# An antibody Fv against the acidic strands of a DUF2283 protein

The site on this bacterial DUF2283 domain-containing protein is a run of strands and loops rich in glutamate, serine and threonine. Such groups are well solvated, so a binder that covers them must replace their hydrogen bonds to water while finding what nonpolar surface it can.

Target sequence: MILEYHPETDMLYIKLMEGISTESEEITPGVVLDFDERNYVIGIEIEDASKFVDLSRLELKALPLADLILTERAPTAG

Starting Fv: VH: QVQLVQSGAEVKKPGASVKVSCKASGYTFTDHLIHWVRQAPGQGLEWMGYIYPYTGITKYNEKFKGKATMTSDTSASTAYMELSSLRSDDTAVYYCARQGEGRDRALNYWGQGTTVTVSS VL: DIVMTQSPSTLSASVGDRVTITCKASQSVTYHLAWYQQKPGKAPKLLISDASTLQSGVPSRFSGSGSGTEFTLTISSLQPDDFATYFCQQNSKPPYTFGQGTKLEIK

Predicted starting complex, target first:
């Protein structure tokens, strides 16, 4: 699972599984589900994330993690 | 690097069929969707559909259901589009294009196009 | 089907001008909008994905903005190589419809 914040657009992407995204559906204002070609949800887009999500703290409970990877925010591609 | 090479131009009579090929190289063929886009003479771009070579699953623009059939051969890294029951208004340039990675749905690499001309 | 409407259909401009091209969607596509450049006899070339993400090798004078239903492509200082036809495309849901195109011509 990947949590990726895009500061240029204030969007949080939650990648649930590997797959190729083919369709999106906004299920409530600012919350969008991404689907693959089989119509399985593979990701979640959260708009205005700094306003509606606490981005300063992440708690992980009971996850069977093998790896934890923290990557610094990349600058916007030019 | 990433390259999509299409089969050559075709001249057909009404009622015939044509099968356009799109050979991919420089990437793992099963990792990306292949889309087909047409452009009639002097017109804009029109999305026809895609195939995911990994699953074989296709999605068609309803306008082209029954006209177009999209397939792939993973052992040859080649996508195909067959157009059936050709009419003069099927005259166009047909492009294959690769979708980007993961959630990027933009078409980042394009074939050179295949001109299909249908005339009596 | 989501209808994509570009304006203007034809734009005349001079080298050095700042130009903007607008694309409107008939319903929200959030950020799922791409811009392509096409020169006569050539395949389209991807310029911008996800409304604002500039593709590798595309000059920085190109930029994209917008979300939801309204999007713009901006060329900050027009160069001779930029005279072409430009297309937007939504990729929020199939069919992935294109705008009708904007032909950018030398004035």
């Amino acid at each position: 699972m990947i949590l990726e914040y895009h500061p240029e657009t204030d969007m949080l992407y939650i990648k649930l599984m590997e797959g190729i995204s083919t369709e999106s559906e906004e299920i409530t204002p600012g919350v969008v589900l991404d689907f693959d070609e089989r119509n399985y949800v593979i990701g979640i887009e959260i708009e205005d994330a700094s306003k509606f999500v606490d981005l300063s703290r992440l708690e992980l409970k009971a996850l069977p993690l093998a790896d934890l990877i923290l990557t610094e925010r990349a600058p916007t591609a030019g | 690097q990433v390259q999509l090479v299409q089969s050559g131009a075709e001249v057909k009579k009404p009622g015939a069929s044509v099968k356009v090929s799109c050979k991919a190289s420089g990437y793992t063929f099963t990792d990306h969707l292949i889309h087909w886009v047409r452009q009639a003479p002097g017109q804009g771009l029109e999305w026809m559909g895609y195939i995911y070579p990994y699953t074989g699953i296709t999605k068609y623009n309803e306008k082209f259901k029954g006209k177009a059939t999209m397939t792939s051969d993973t052992s040859a890294s080649t996508a195909y589009m067959e157009l059936s029951s050709l009419r003069s208004d099927d005259t166009a340039v047909y492009y294959c294009a690769r979708q980007g990675e993961g959630r990027d749905r933009a078409l980042n690499y394009w074939g050179q196009g295949t001109t299909v001309t249908v005339s009596s | 089907d989501i209808v994509m409407t570009q304006s203007p259909s034809t734009l005349s401009a001079s080298v050095g001008d700042r130009v903007t091209i607008t694309c409107k969607a008939s319903q929200s596509v959030t950020y799922h909008l791409a811009w392509y450049q096409q020169k006569p006899g050539k395949a389209p070339k991807l310029l911008i994905s996800d409304a604002s993400t500039l593709q590798s090798g595309v000059p920085s004078r190109f930029s994209g903005s917008g979300s939801g239903t309204e999007f713009t492509l901006t060329i900050s200082s027009l160069q001779p190589d930029d005279f072409a036809t430009y297309f937007c495309q939504q990729n929020s849901k199939p069919p992935y419809t294109f705008g009708q195109g904007t032909k950018l011509e030398i004035k």

Nothing here is measured at the bench: the structures are predicted, and each outcome is judged by the prediction model's interface score. Numbering is sequential along each chain and follows no antibody scheme. Each step is made on the best design so far and compared with it.

## The heavy-chain loops and light-chain CDR-L3

Step 1 makes heavy-chain T55Y in CDR-H2, where the threonine hydrogen-bonds to target E37. The variant scores about level with the start and is set aside. Tyrosine gives up the bond and rests against target R38, perhaps an even trade.

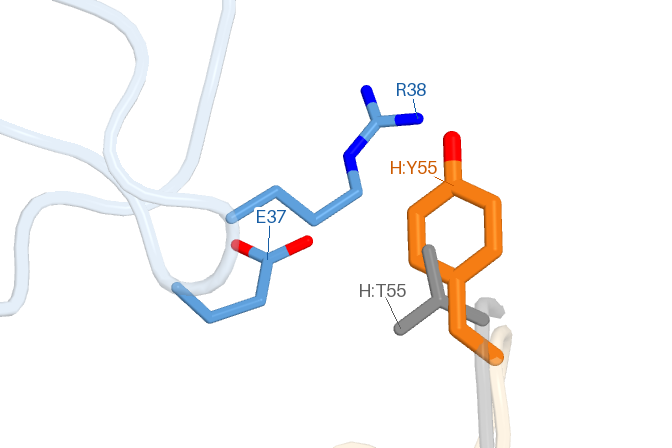
Heavy-chain T55Y beside target E37 and R38, with the old side chain gray, the new one orange and target residues blue. In every panel, a dashed line is a polar contact in that particular model; a bond that most other predictions lack is treated as absent in the text.

Step 2 makes light-chain S92Y in CDR-L3, where serine shares a backbone-to-backbone hydrogen bond with target S24. It scores above the start and becomes the best design so far. Tyrosine keeps that bond, lies against S24 and hydrogen-bonds to the backbone of target E26. Its reach along the strand probably explains the gain.

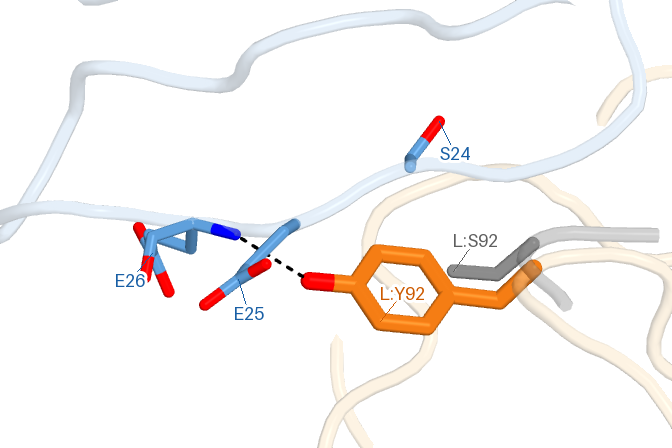
Light-chain S92Y with target S24, E25 and E26.

Step 3 makes heavy-chain R105W in CDR-H3. The arginine lies along target S21, T22 and E23, hydrogen-bonds to S21, S24 and the E23 backbone, and forms a salt bridge with target D34. The variant is far inferior by the score and is dropped. The model cannot place it reliably, so its contacts are unknown, but a bulky neutral ring is unlikely to reproduce this polar network.

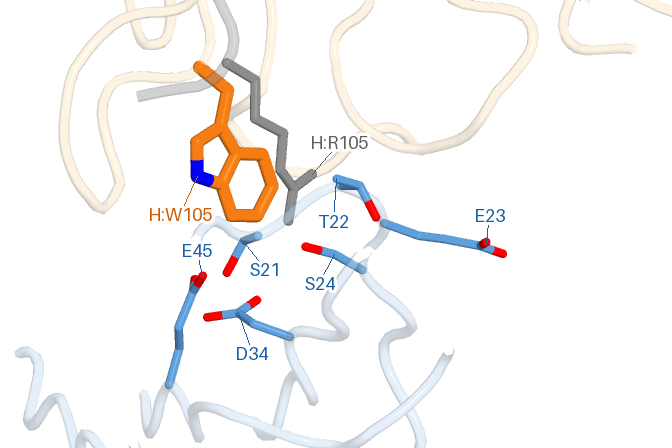
Heavy-chain R105W with target S21 through S24, D34 and E45.

Step 4 makes heavy-chain I57L in CDR-H2, where isoleucine touches target E37. The score hardly moves, and isoleucine stays. Leucine touches E37 too, suggesting that either shape serves, although heavy-chain Y50 and T55 lose their contacts with that glutamate.

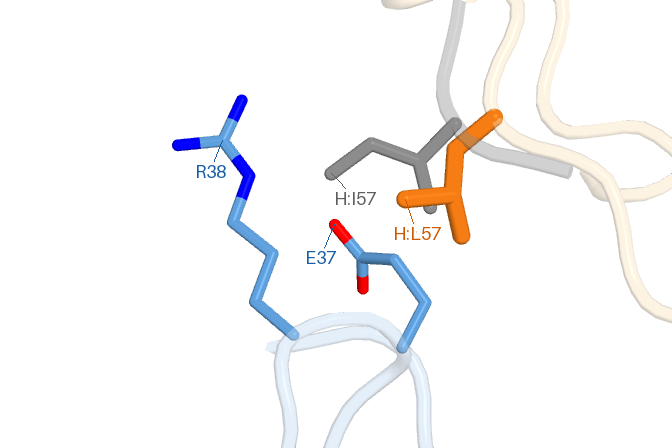
Heavy-chain I57L with target E37 and R38.

## CDR-H3 along the target strands

Step 5 combines heavy-chain R103Y and R105L. R103 leans on target Y13, while R105 links the target's S21 to S24 stretch with D34. The pair scores far below the best design so far and is discarded. Y103 only grazes target S21 and D34, L105 merely rests on target S21 and T22, and heavy-chain Y50 leaves target E37. Lost polar bonds and positive charge are likely causes, though neither edit is isolated.

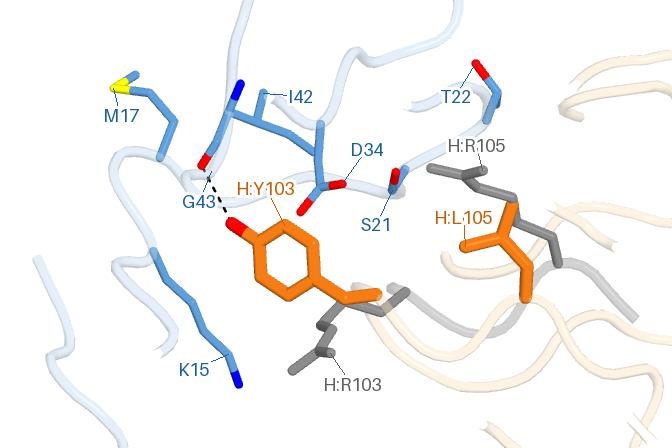
Heavy-chain R103Y and R105L with target residues including S21, T22 and D34.

Step 6 makes heavy-chain R105I alone, replacing the arginine that bridges to target D34. By the score it is inferior, so arginine stays. Isoleucine covers target S21 and T22 without hydrogen bonds or a salt bridge, which suggests that packing alone is insufficient here. Elsewhere, light-chain Y92 gains contact with target E25, and heavy-chain Y50 loses target E37.

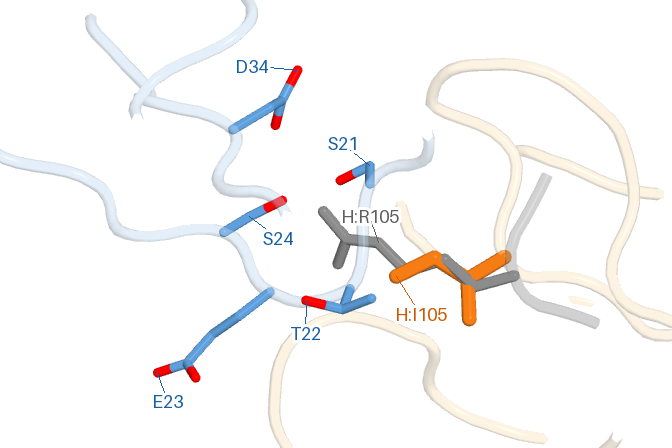
Heavy-chain R105I with target S21 through S24 and D34.

## The light-chain loops and heavy-chain CDR-H1

Step 7 makes light-chain P94R in CDR-L3, where proline sits against target E23. The result is roughly a tie, and proline stays. Arginine keeps the contact and adds a salt bridge to E23. Light-chain T30 gains a hydrogen bond to target E45, while heavy-chain T55 loses its bond to target E37. The new ion pair may only repay the cost of shedding water.

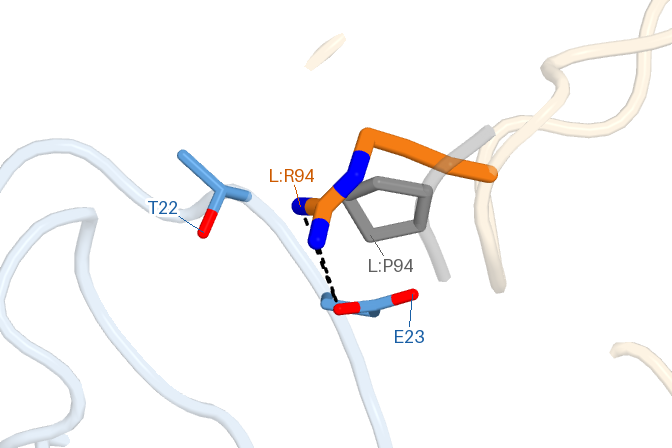
Light-chain P94R with target T22 and E23.

Step 8 makes heavy-chain L33I in CDR-H1, where leucine meets target I20. It scores about the same and is not kept. Isoleucine also meets I20, so this nonpolar contact seems to accept either isomer.

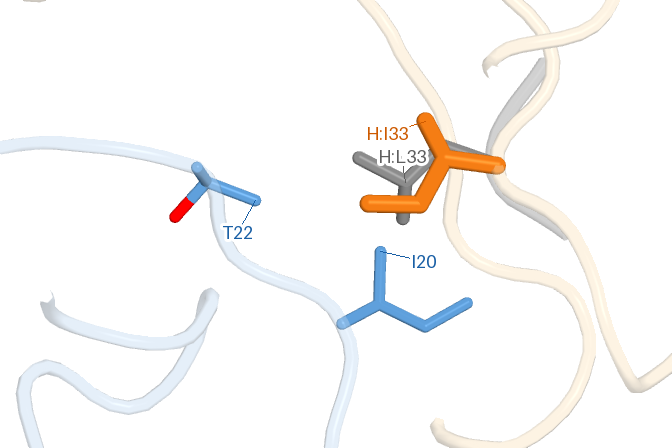
Heavy-chain L33I with target I20 and T22.

Step 9 makes light-chain Y31V in CDR-L1. In the best design so far, the tyrosine lies against target E45 and hydrogen-bonds to it. The score is essentially unchanged, and tyrosine stays. Valine has no consistent target contact, implying that the tyrosine's interactions add little overall.

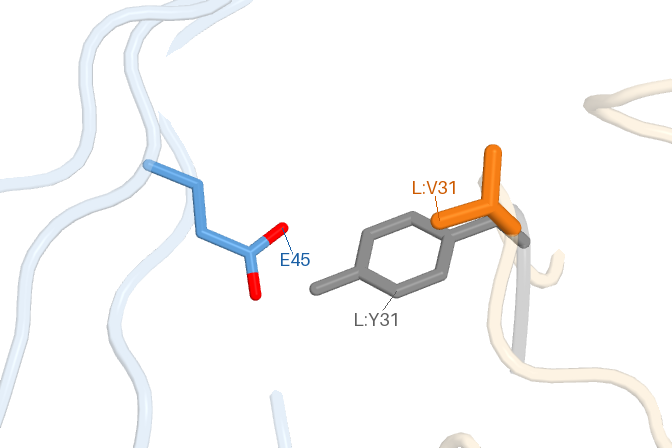
Light-chain Y31V with target E45.

Step 10 makes light-chain Y96Q in CDR-L3, where tyrosine hydrogen-bonds to the backbone of target T22. The variant is superior by the score and is carried forward. Glutamine scarcely reaches T22, so its own contacts do not explain the gain.

The smaller side chain may let the interface resettle. Heavy-chain K59 gains a salt bridge to target E23, light-chain T30 bonds to target E45, and light-chain Y92 meets target V32. Meanwhile, hydrogen bonds from heavy-chain T55 and light-chain Y31 and H32 to target E37, E45 and S24, respectively, disappear.

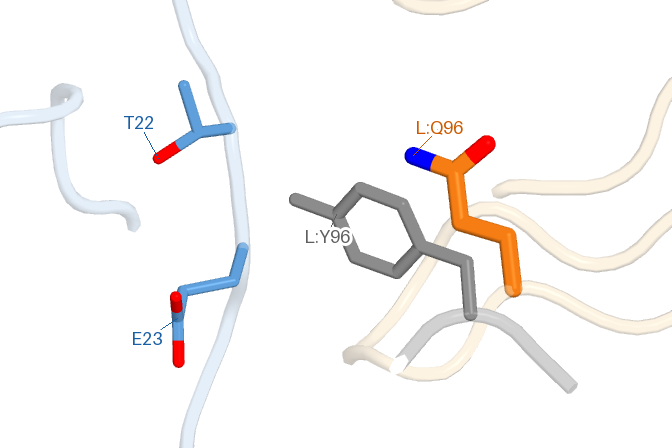
Light-chain Y96Q with target T22 and E23.

## CDR-H3 and the surrounding loops

Step 11 pairs heavy-chain L33I, at the contact with target I20, and heavy-chain R105K, in the network around target S21 and D34. It scores below the best design so far, and neither edit is kept. I33 still meets I20. Lysine touches target S21 and T22 and bonds to S24, but lacks arginine's other hydrogen bonds and the D34 bridge. Among other shifts, heavy-chain K59 and R103 lose salt bridges. Since L33I is neutral in step 8, lysine is the likelier cause, suggesting that charge alone cannot replace arginine's branched hydrogen-bonding group.

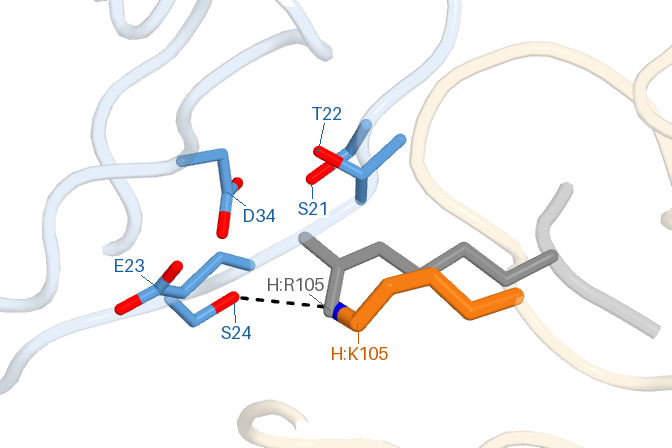
Heavy-chain R105K with target S21 through S24 and D34.

Step 12 combines heavy-chain R103I and light-chain Y92S. Here R103 touches target Y13 and forms a salt bridge with target E4, while Y92 engages target S24, E26 and V32. The score falls far below that of the best design so far, and both edits are dropped. Isoleucine contacts target Y13, S21 and D34 with no salt bridge, serine retains only the backbone bond to S24, and polar contacts elsewhere reshuffle. Undoing step 2 probably contributes, but the share due to R103I is unknown.

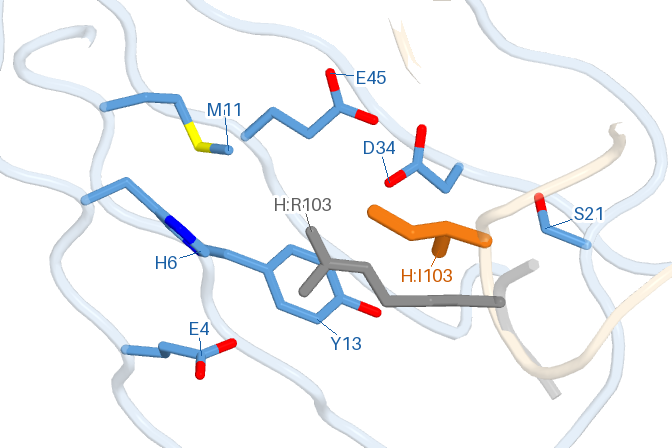
Heavy-chain R103I with target residues including E4, Y13, S21 and D34.

Step 13 combines light-chain Y31R and P94L. The tyrosine now rests on target M11 and E45, and the proline on target E23. Together they score above the best design so far, and both are carried forward. R31 touches target T9, while L94 keeps the E23 contact and adds a hydrogen bond through its own backbone.

Light-chain K93 gains a salt bridge to target E25, and heavy-chain K59 trades its bridge with target E23 for a bond to the target E37 backbone. Heavy-chain R103 loses target E4, and light-chain T30 loses target E45. Replacing proline frees a backbone NH, which may help, but P94R also frees it without a gain, so the credit stays with the pair.

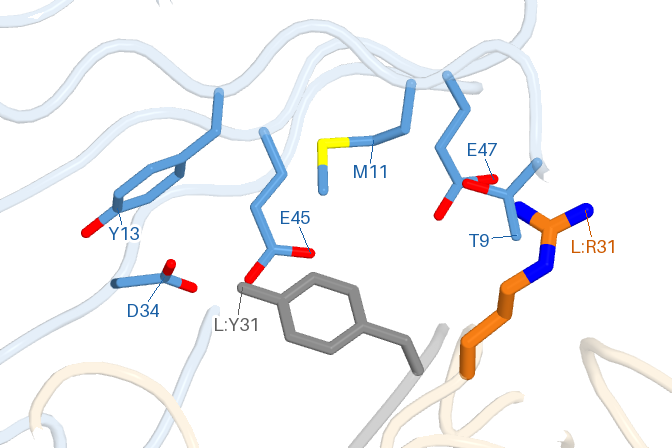
Light-chain Y31R with target residues including T9, M11 and E45.

Step 14 makes heavy-chain R103K, where arginine lies on target Y13 and now forms a salt bridge with target E45. The two designs score about alike, and arginine stays. Lysine touches target M11 and Y13 without the bridge, so that particular ion pair appears dispensable.

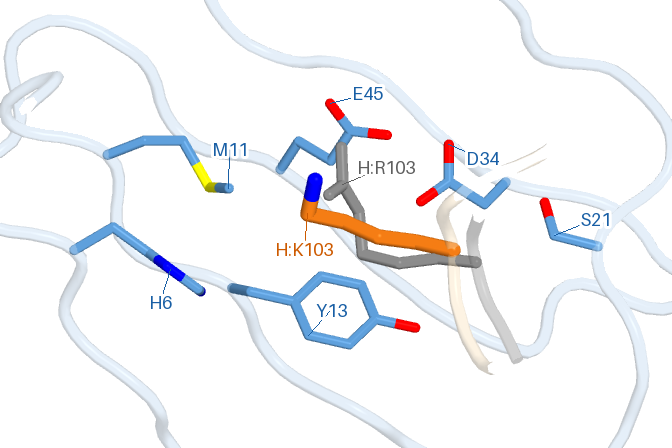
Heavy-chain R103K with target residues including M11, Y13 and E45.

Step 15 combines heavy-chain R103L and R105T, replacing the arginine at target Y13 and E45 and the one spanning target S21 to S24 and D34. This variant is inferior by the score and is set aside. Leucine sits against target D34, I42 and G43, and threonine touches only target S21. Added packing by light-chain T30, R31 and H32 apparently cannot offset the lost polar bonds.

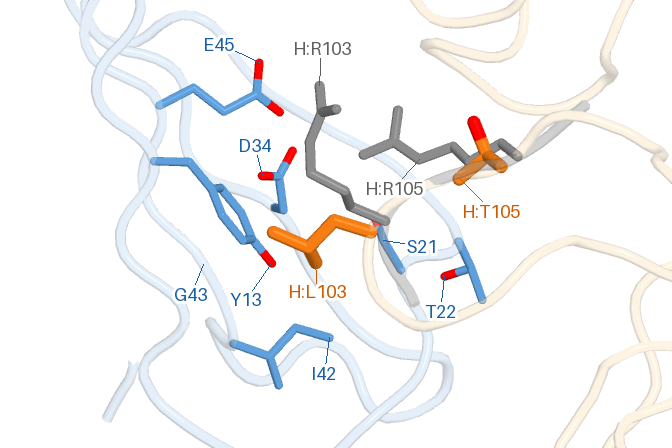
Heavy-chain R103L and R105T with target residues including S21, D34, I42 and G43.

Step 16 combines heavy-chain L33F and light-chain Y92K. The leucine meets target I20, while the tyrosine lies along target S24 and E25 and bonds to the E26 backbone. The pair scores far below the best design so far and is not kept. Phenylalanine contacts target I20, T22 and E37, while heavy-chain Y50 and K59 lose E37. The new lysine keeps the S24 contacts but loses E25 and E26. Crowding by phenylalanine, loss of the tyrosine, or both could be responsible.

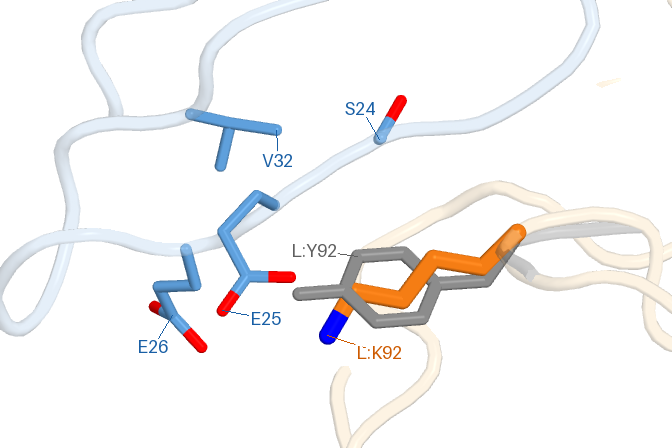
Light-chain Y92K with target S24, E25, E26 and V32.

## The whole interface

The best design overall comes from step 13 and carries light-chain Y31R, S92Y, P94L and Y96Q, with the heavy chain unchanged. It scores far above the start, and its interface is predicted with confidence.

Final Fv: VH: QVQLVQSGAEVKKPGASVKVSCKASGYTFTDHLIHWVRQAPGQGLEWMGYIYPYTGITKYNEKFKGKATMTSDTSASTAYMELSSLRSDDTAVYYCARQGEGRDRALNYWGQGTTVTVSS VL: DIVMTQSPSTLSASVGDRVTITCKASQSVTRHLAWYQQKPGKAPKLLISDASTLQSGVPSRFSGSGSGTEFTLTISSLQPDDFATYFCQQNYKLPQTFGQGTKLEIK

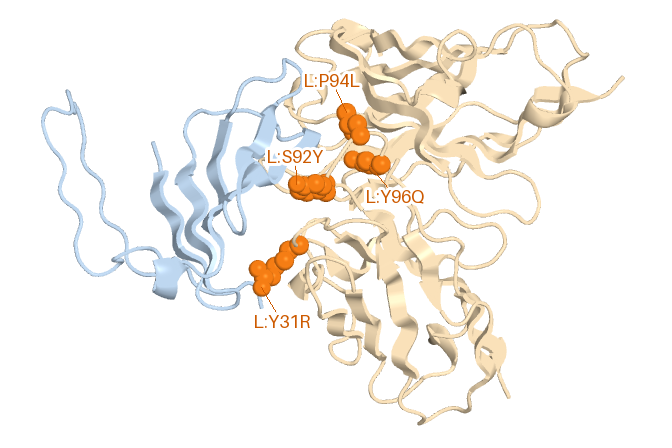
The final complex, with the target pale blue, the binder pale orange and side chains that differ from the start as orange spheres.

The predictions favor a binder that follows target S21 through E26 with hydrogen bonds, many of them to the backbone. Arginine at heavy-chain 105 ties this stretch to target D34, while heavy-chain Q99 and G102, untested here, bond to the target S21 backbone. Tyrosine at light-chain 92 extends the contact along the strand. Glutamine is preferred to tyrosine at light-chain 96, and light-chain R31 and L94 are favored as a pair.

Around this core, the model accepts leucine or isoleucine at heavy-chain 33 and 57, and arginine or lysine at heavy-chain 103. It disfavors every tested design that replaces heavy-chain R105, even with lysine, or gives up light-chain Y92. Uncharged residues at heavy-chain 103 and phenylalanine at heavy-chain 33 are suspect, though seen only alongside other edits. Even on this acidic surface, an extra salt bridge does not by itself ensure stronger predicted binding.